A nanobody against an archaeal phage tail assembly protein

The surface we are looking at belongs to a phage tail assembly protein from an archaeon. Part of it is helical, with hydrophobic side chains set among charged and polar ones, and beside it runs a loop whose backbone is open to hydrogen bonding. Our binder, a nanobody, covers the helical patch mainly with CDR2, and the loop and nearby charges with CDR3.

Here is the target: MGSLERFLGKSKEIVIDGDKITLQPLKVKEMAEFNIKEPTPEQENALVKAMINLSIFGTSDKEIDELPLSVALQLIEEISKFNGFTDERVTKITEALRKRKSGK

And here is the starting nanobody: DVQLVESGGGLVQPGGSLRLSCAASGDLSTFNTAGWYRQAPGKQRELVATIFTSGLPNYADSVKGRFTISRDNAKNTVYLQMNSLRPEDTAVYYCNARRKTESGDTDEYWGQGTLVTVSS

The two are predicted to dock like this:
Amino acid sequence: MGSLERFLGKSKEIVIDGDKITLQPLKVKEMAEFNIKEPTPEQENALVKAMINLSIFGTSDKEIDELPLSVALQLIEEISKFNGFTDERVTKITEALRKRKSGK
Amino acid sequence: DVQLVESGGGLVQPGGSLRLSCAASGDLSTFNTAGWYRQAPGKQRELVATIFTSGLPNYADSVKGRFTISRDNAKNTVYLQMNSLRPEDTAVYYCNARRKTESGDTDEYWGQGTLVTVSS
């Protein structure tokens, strides 16, 4: 890593419903593995869970599946802001999440 | 420490199928990502497929539609089902697993590889 090492490992603390949560940044390598063309609804849901799992240490699929929708949406917004996602990208992710929680 | 042990490689005719297995000595569910890479003689190691704990797969274009990655957490095993095999799939296949630590660093582990030869 050498000359870029100073950019590694910066976390961020956020607060959701009074609880502190530490976010770890998503890495370029991890984001490259999110690149799915025309994802199915199942793949989109798995992407959302991967974003949360990679950002918050020690989470499991079961924990994420049991989150209230409002909390899951807040987490995705905070993760997206932390990682510099565009507003358009955030909107697509949150709409996919709303469809799965309500329409499946 | 986690050890990854591949199995299922061998000689197969073009058009055939093979299933690779990667057994982890530790709890595979602690890894955010597991996957398969391959290296043909004289070439660089390349990604074949990855799968997140969420079940989200990612495939190299060259194998998409022919290969399927899956994981079985109860058995601590990652699988690669390889169908419609071609001579250009000939390579040593390596299992890989990665996890983020609490500090945000990434631990990465590799198996020793299993040889797949596709030839008449």

All the structures and effects we discuss are computed predictions, judged at the interface, and none is measured. Residues are numbered sequentially along each chain, without an antibody numbering scheme. Each variant is built on the current lead, the best design so far.

We begin with S54L in CDR2 and D105Y in CDR3. If this pair is tested, it should come out behind the starting design. The binder's S54 hydrogen bonds to the backbone of target A46. Leucine cannot do that and lies against target K49, N53 and D61, while the neighboring binder T53 loses its bond to target N53. The tyrosine reaches target L8, but apparently that does not repay the polar contacts lost.

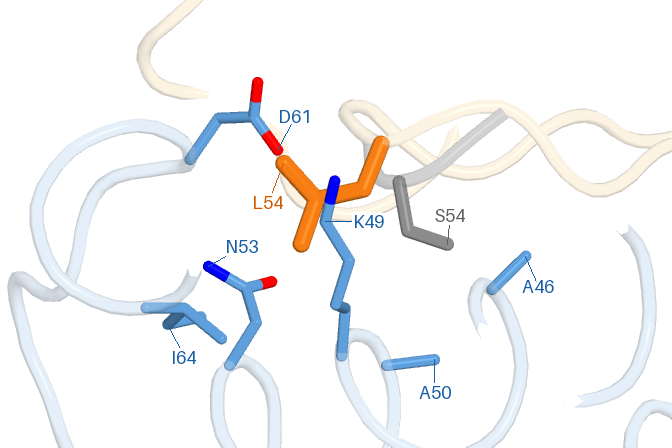
S54L is shown with the old side chain in gray, the new one in orange, and target residues including A46, K49, N53 and D61 in blue. Throughout, dashed lines are the polar contacts of just the one model drawn; only those that persist from model to model count as bonds in the text.

When F52L and K100P are applied, contact with the target should weaken greatly. The binder's F52 rests among target E33, F34, A50 and L54, and its K100 forms a salt bridge with target E30 and bonds to the backbone of P25 and L54. The variant cannot be placed reliably, so we have no new contacts to inspect. Proline removes the charged donor and constrains the loop, a plausible cause, though the smaller leucine may contribute.

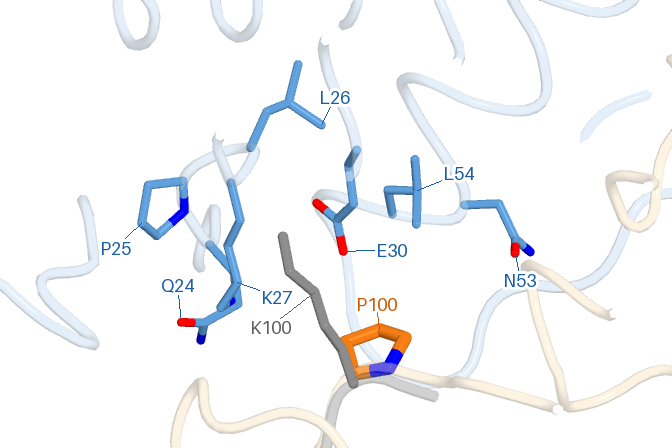
K100P is shown near target P25, K27, E30 and L54.

Combining T50D and L56V yields a binder predicted to grip the target far less firmly than the current lead. Again, no dependable arrangement emerges. The binder's T50 lies against target E33, so aspartate would put acid beside acid, while valine shortens a side chain that reaches target I36, Q43, A46 and L47. Either could do harm.

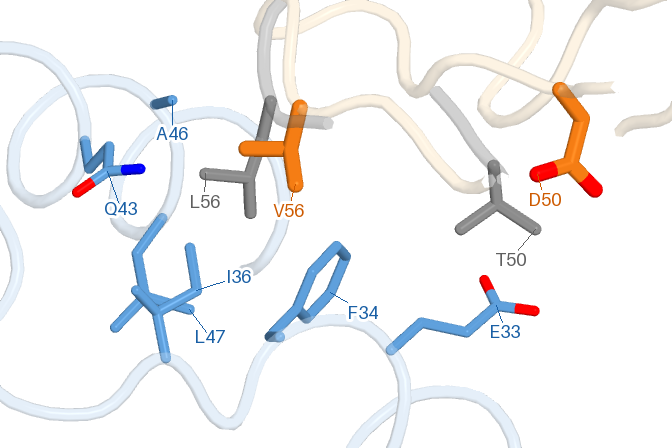
L56V and T50D are shown with target E33, I36, Q43, A46 and L47.

Now take L56V alone. In terms of predicted binding, it makes the nanobody inferior to the current lead. Valine still touches target Q43 and A46 but falls short of I36 and L47. The binder gains contacts elsewhere, including a bond from its T33 to target E33, yet its T53 and S54 lose their bonds to target N53 and A46. Leucine's reach seems to help seat CDR2, and the larger drop with T50D present suggests that the aspartate carries its own cost.

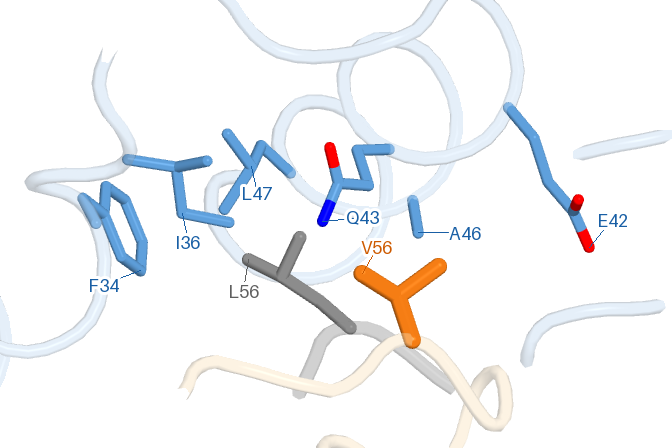
L56V is shown among target F34, I36, Q43, A46 and L47.

Should F52V and K100R be adopted, the target is expected to be held more tightly, and this variant becomes the current lead. Valine keeps target A50 but gives up much of the ring's packing. Arginine preserves lysine's salt bridge and backbone bonds, and also leans on target L54, although it sits near the like charge of K27. Binder T53 gains a bond to target D61, and binder E102 loses one to target Q24. Arginine's broad charged head may explain the gain, but we cannot separate the swaps.

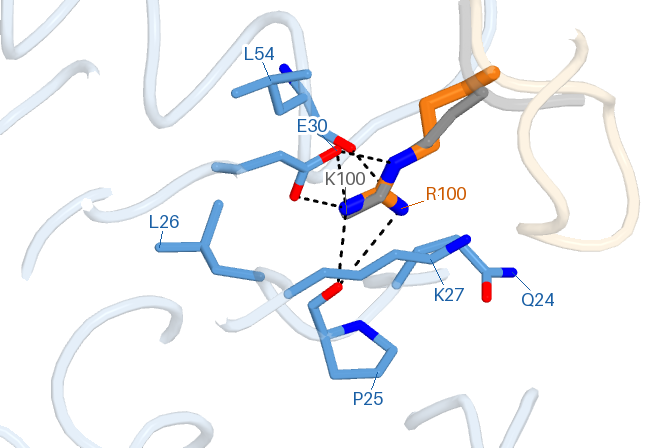
K100R is shown with target P25, K27, E30 and L54.

After T101S and T106N, modelled binding is far worse than that of the current lead. The binder's T101 only grazes target F57, and its T106 hydrogen bonds to target K27. These modest contacts hardly explain why the variant has no trustworthy placement. Perhaps the branched threonines help shape CDR3.

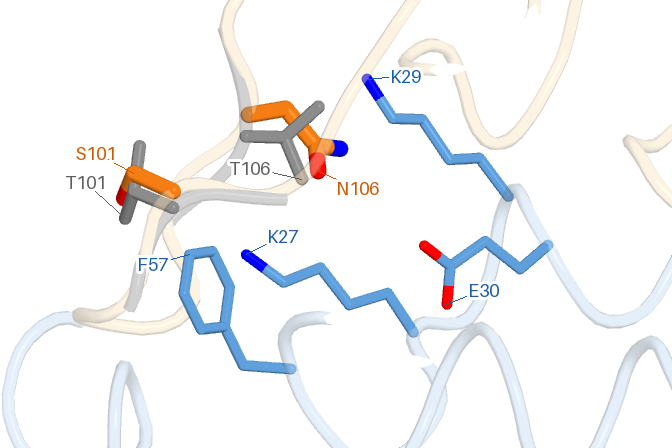
T106N and T101S are shown with target K27, K29, E30 and F57.

If D105L is tested, it should come out ahead of the current lead, so we carry it forward. The aspartate merely brushes target K27, whereas leucine settles against target L8, pairing hydrophobic side chains at the edge of the site. The binder's R100 and the backbones of T101 and E102 also gain bonds to target Q24. In exchange, binder T53 and S54 lose bonds to target D61, and binder T106 loses its bond to target K27. The benefit belongs to this swap, though it may arise as much from the loop's fit as from touching L8.

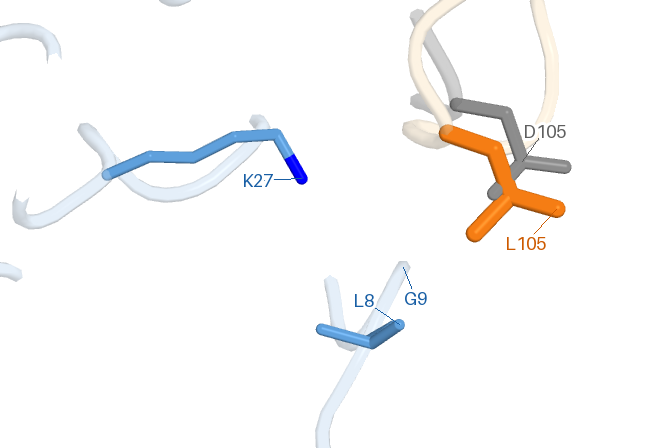
D105L is shown beside target L8, G9 and K27.

When T101R and G104D are applied, the hold on the target should weaken sharply. Binder position 101 keeps its backbone bond to target Q24. The aspartate keeps glycine's backbone bond to target K27 and adds a salt bridge there, a bond to the G9 backbone, and packing against G9 and P25. But binder V52 loses target F34 and A50, both of which it touches in the current lead, and binder R100 stops packing against target L54. The local gains may come at the price of the wider fit.

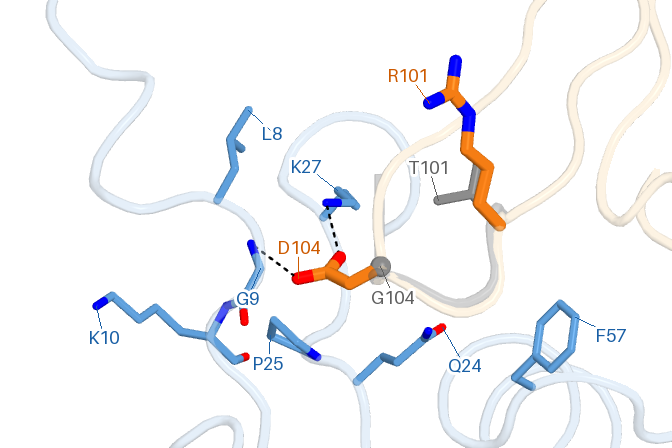
G104D and T101R are shown with target G9, Q24, P25 and K27.

Together, L56K and R98Y yield a binder expected to grip much less firmly than the current lead. The prediction settles on no clear complex, so we reason from what is removed. Lysine brings a charge to the largely hydrophobic patch around target I36 and L47, and tyrosine cannot reproduce the salt bridge from binder R98 to target E33. Any relief of the repulsion between R98 and target K29 seems insufficient.

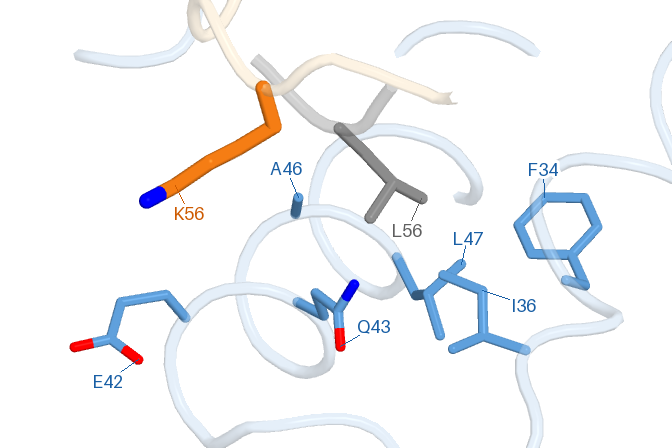
L56K is shown among target I36, Q43, A46 and L47.

As for G104M, it presumably leaves the binder inferior to the current lead in computed binding. Methionine retains the backbone bond to target K27 and spreads over G9, K10, S11 and Q24, and binder T106 regains its bond to K27. Yet binder V52 again loses target F34. Both replacements for glycine add local contacts while packing is lost elsewhere, which suggests that its small size or flexibility suits this position.

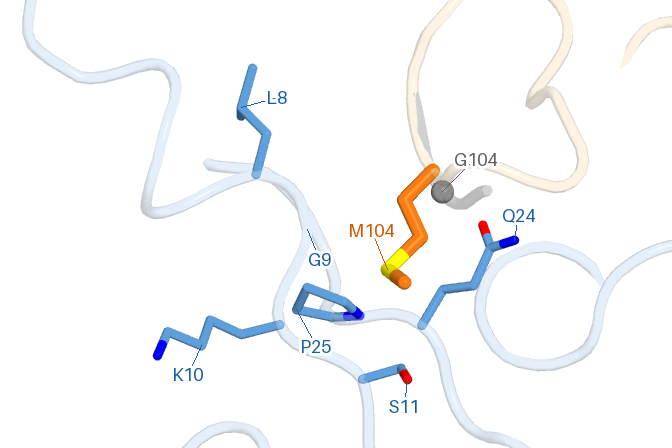
G104M is shown with target G9, K10, S11 and Q24.

Should V52F and R99Q be adopted, the target is predicted to be held more tightly, and both swaps enter the current lead. The restored phenylalanine keeps valine's contacts with target F34 and A50 and extends to E33 and L54. Binder position 99 makes no consistent contact as either arginine or glutamine. Fuller packing by the ring is the natural explanation, although an indirect effect of R99Q remains possible.

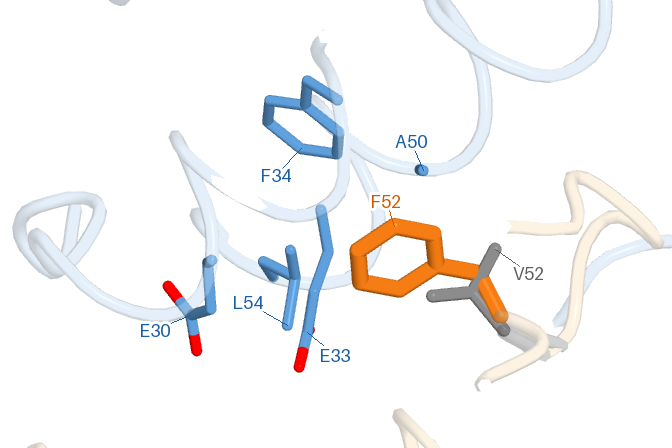
V52F is shown among target E33, F34, A50 and L54.

With T106P, computed binding is much worse than that of the current lead. The threonine only skims target K27, and proline makes no lasting contact, so we look along the loop. Binder R100 picks up target F57 but loses its bond to Q24 and its packing against K27, and binder T101 also lets go of Q24. Proline restricts the backbone and lacks an amide hydrogen, so it probably disturbs the shape of CDR3.

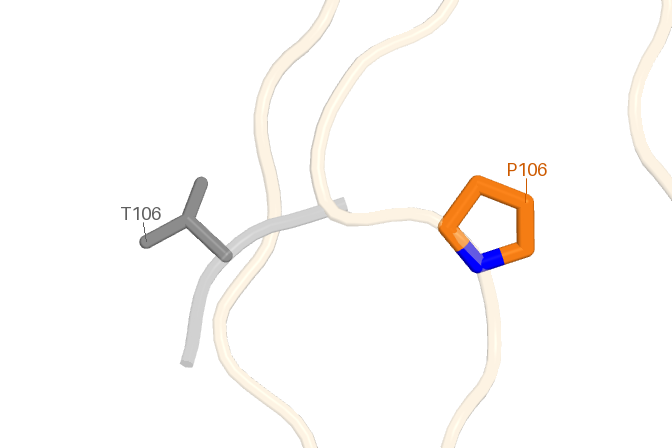
T106P is shown with the old binder laid onto the new pose, and no target residue is near enough to draw.

If T53D and S54T are tested, they should come out behind the current lead. At binder position 54, threonine keeps serine's bond to the target A46 backbone and adds contact with A50. At binder position 53, aspartate gives up the hydrogen bond to target N53 and sits at the fringe of N53 and D61. That lost bond, perhaps together with an acid close to D61, is a likely cost, but neither swap is tested alone.

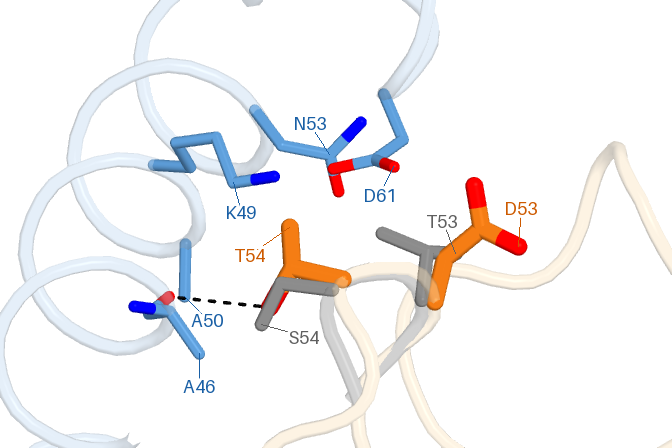
S54T and T53D are shown with target A46, K49, A50, N53 and D61.

When T53L and R100G are applied, contact with the target should weaken severely. No reliable bound structure is found. Leucine cannot make threonine's side-chain bond to target N53, and glycine removes the whole side chain that ties together target Q24, E30 and the backbone of P25 and L54. Losing that arginine is plausibly the heavier blow.

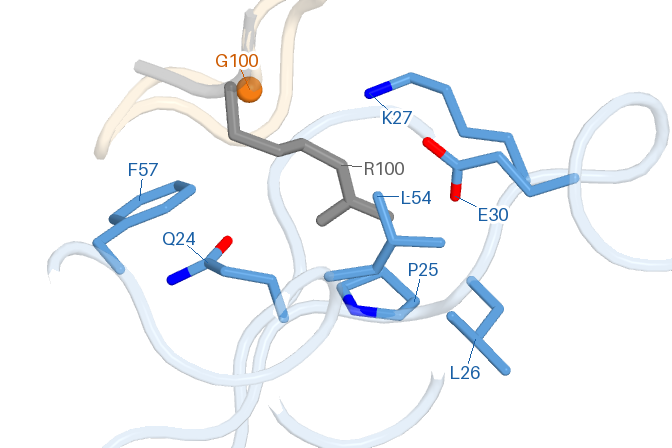
R100G is shown with target Q24, P25, K27, E30 and L54.

Pairing T50D with F52H yields a binder predicted to grip less firmly than the current lead. Histidine keeps target A50 and L54 and hydrogen bonds to N53, but loses phenylalanine's contacts with E33 and F34. Aspartate replaces threonine's packing against target E33 with a nearby like charge, and binder L56 slips off target Q43. Repulsion and reduced packing may both count.

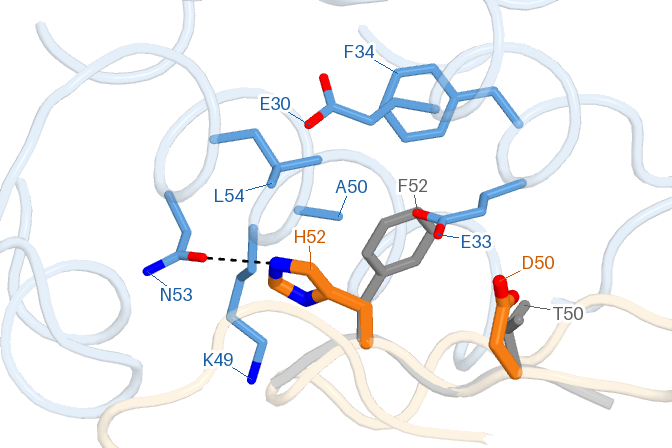
F52H and T50D are shown with target E33, F34, A50, N53 and L54.

In terms of predicted binding, T53N and L105E leave the nanobody about on par with the current lead, which stays in place. Asparagine loses the bond to target N53, and glutamate leaves target L8 for a glancing contact with K27. Binder R100 and T101 lose their bonds to target Q24, and R100 its packing against L54, while binder T106 regains a bond to target K27. The contacts do not explain the even result, and they warn us against calling either binder T53 or L105 essential.

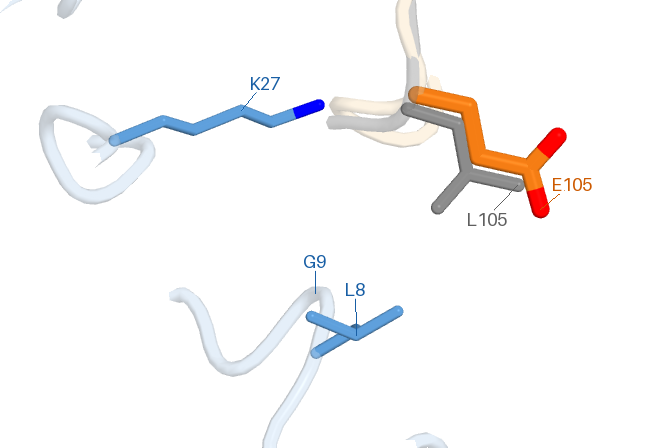
L105E is shown beside target L8, G9 and K27.

The best design overall is therefore this one: DVQLVESGGGLVQPGGSLRLSCAASGDLSTFNTAGWYRQAPGKQRELVATIFTSGLPNYADSVKGRFTISRDNAKNTVYLQMNSLRPEDTAVYYCNARQRTESGLTDEYWGQGTLVTVSS

It differs from the start by R99Q, K100R and D105L, with position 52 back at phenylalanine. It is predicted to bind far better than the starting nanobody, and its interface is modelled with confidence.

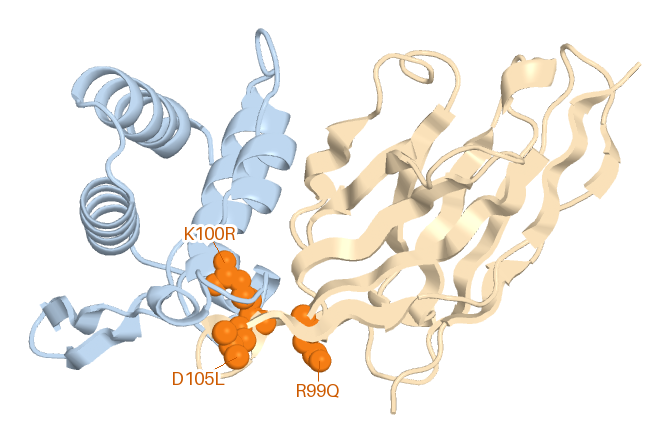
The final complex is shown with the target in pale blue, the binder in pale orange, and the side chains that differ from the start as orange spheres.

So what does this target want? On the helical patch, the predictions favor phenylalanine at binder position 52 against target F34, A50 and L54, and leucine at 56, long enough to reach target I36 and L47. Around them they favor small, neutral, polar side chains: binder T50 beside target E33, binder S54 bonding to the target A46 backbone, and binder N32 and T53 bonding to target N53.

In CDR3, they favor a long, positive hydrogen bond donor at 100, arginine in the best design, to engage target E30 and the exposed backbone nearby. Binder R98 and E108 supply salt bridges to target E33 and K29, respectively, though E108 is never varied. Leucine is preferred to aspartate at binder position 105, near target L8, and glycine is preferred at 104. The predictions argue against an acid at binder position 50, a shortened or charged residue at 56, stripping the side chain from 100, and proline at 100 or 106, with the caution that several of these are seen only in paired swaps. Throughout, they favor keeping CDR2 and CDR3 seated together over collecting extra contacts at any one position.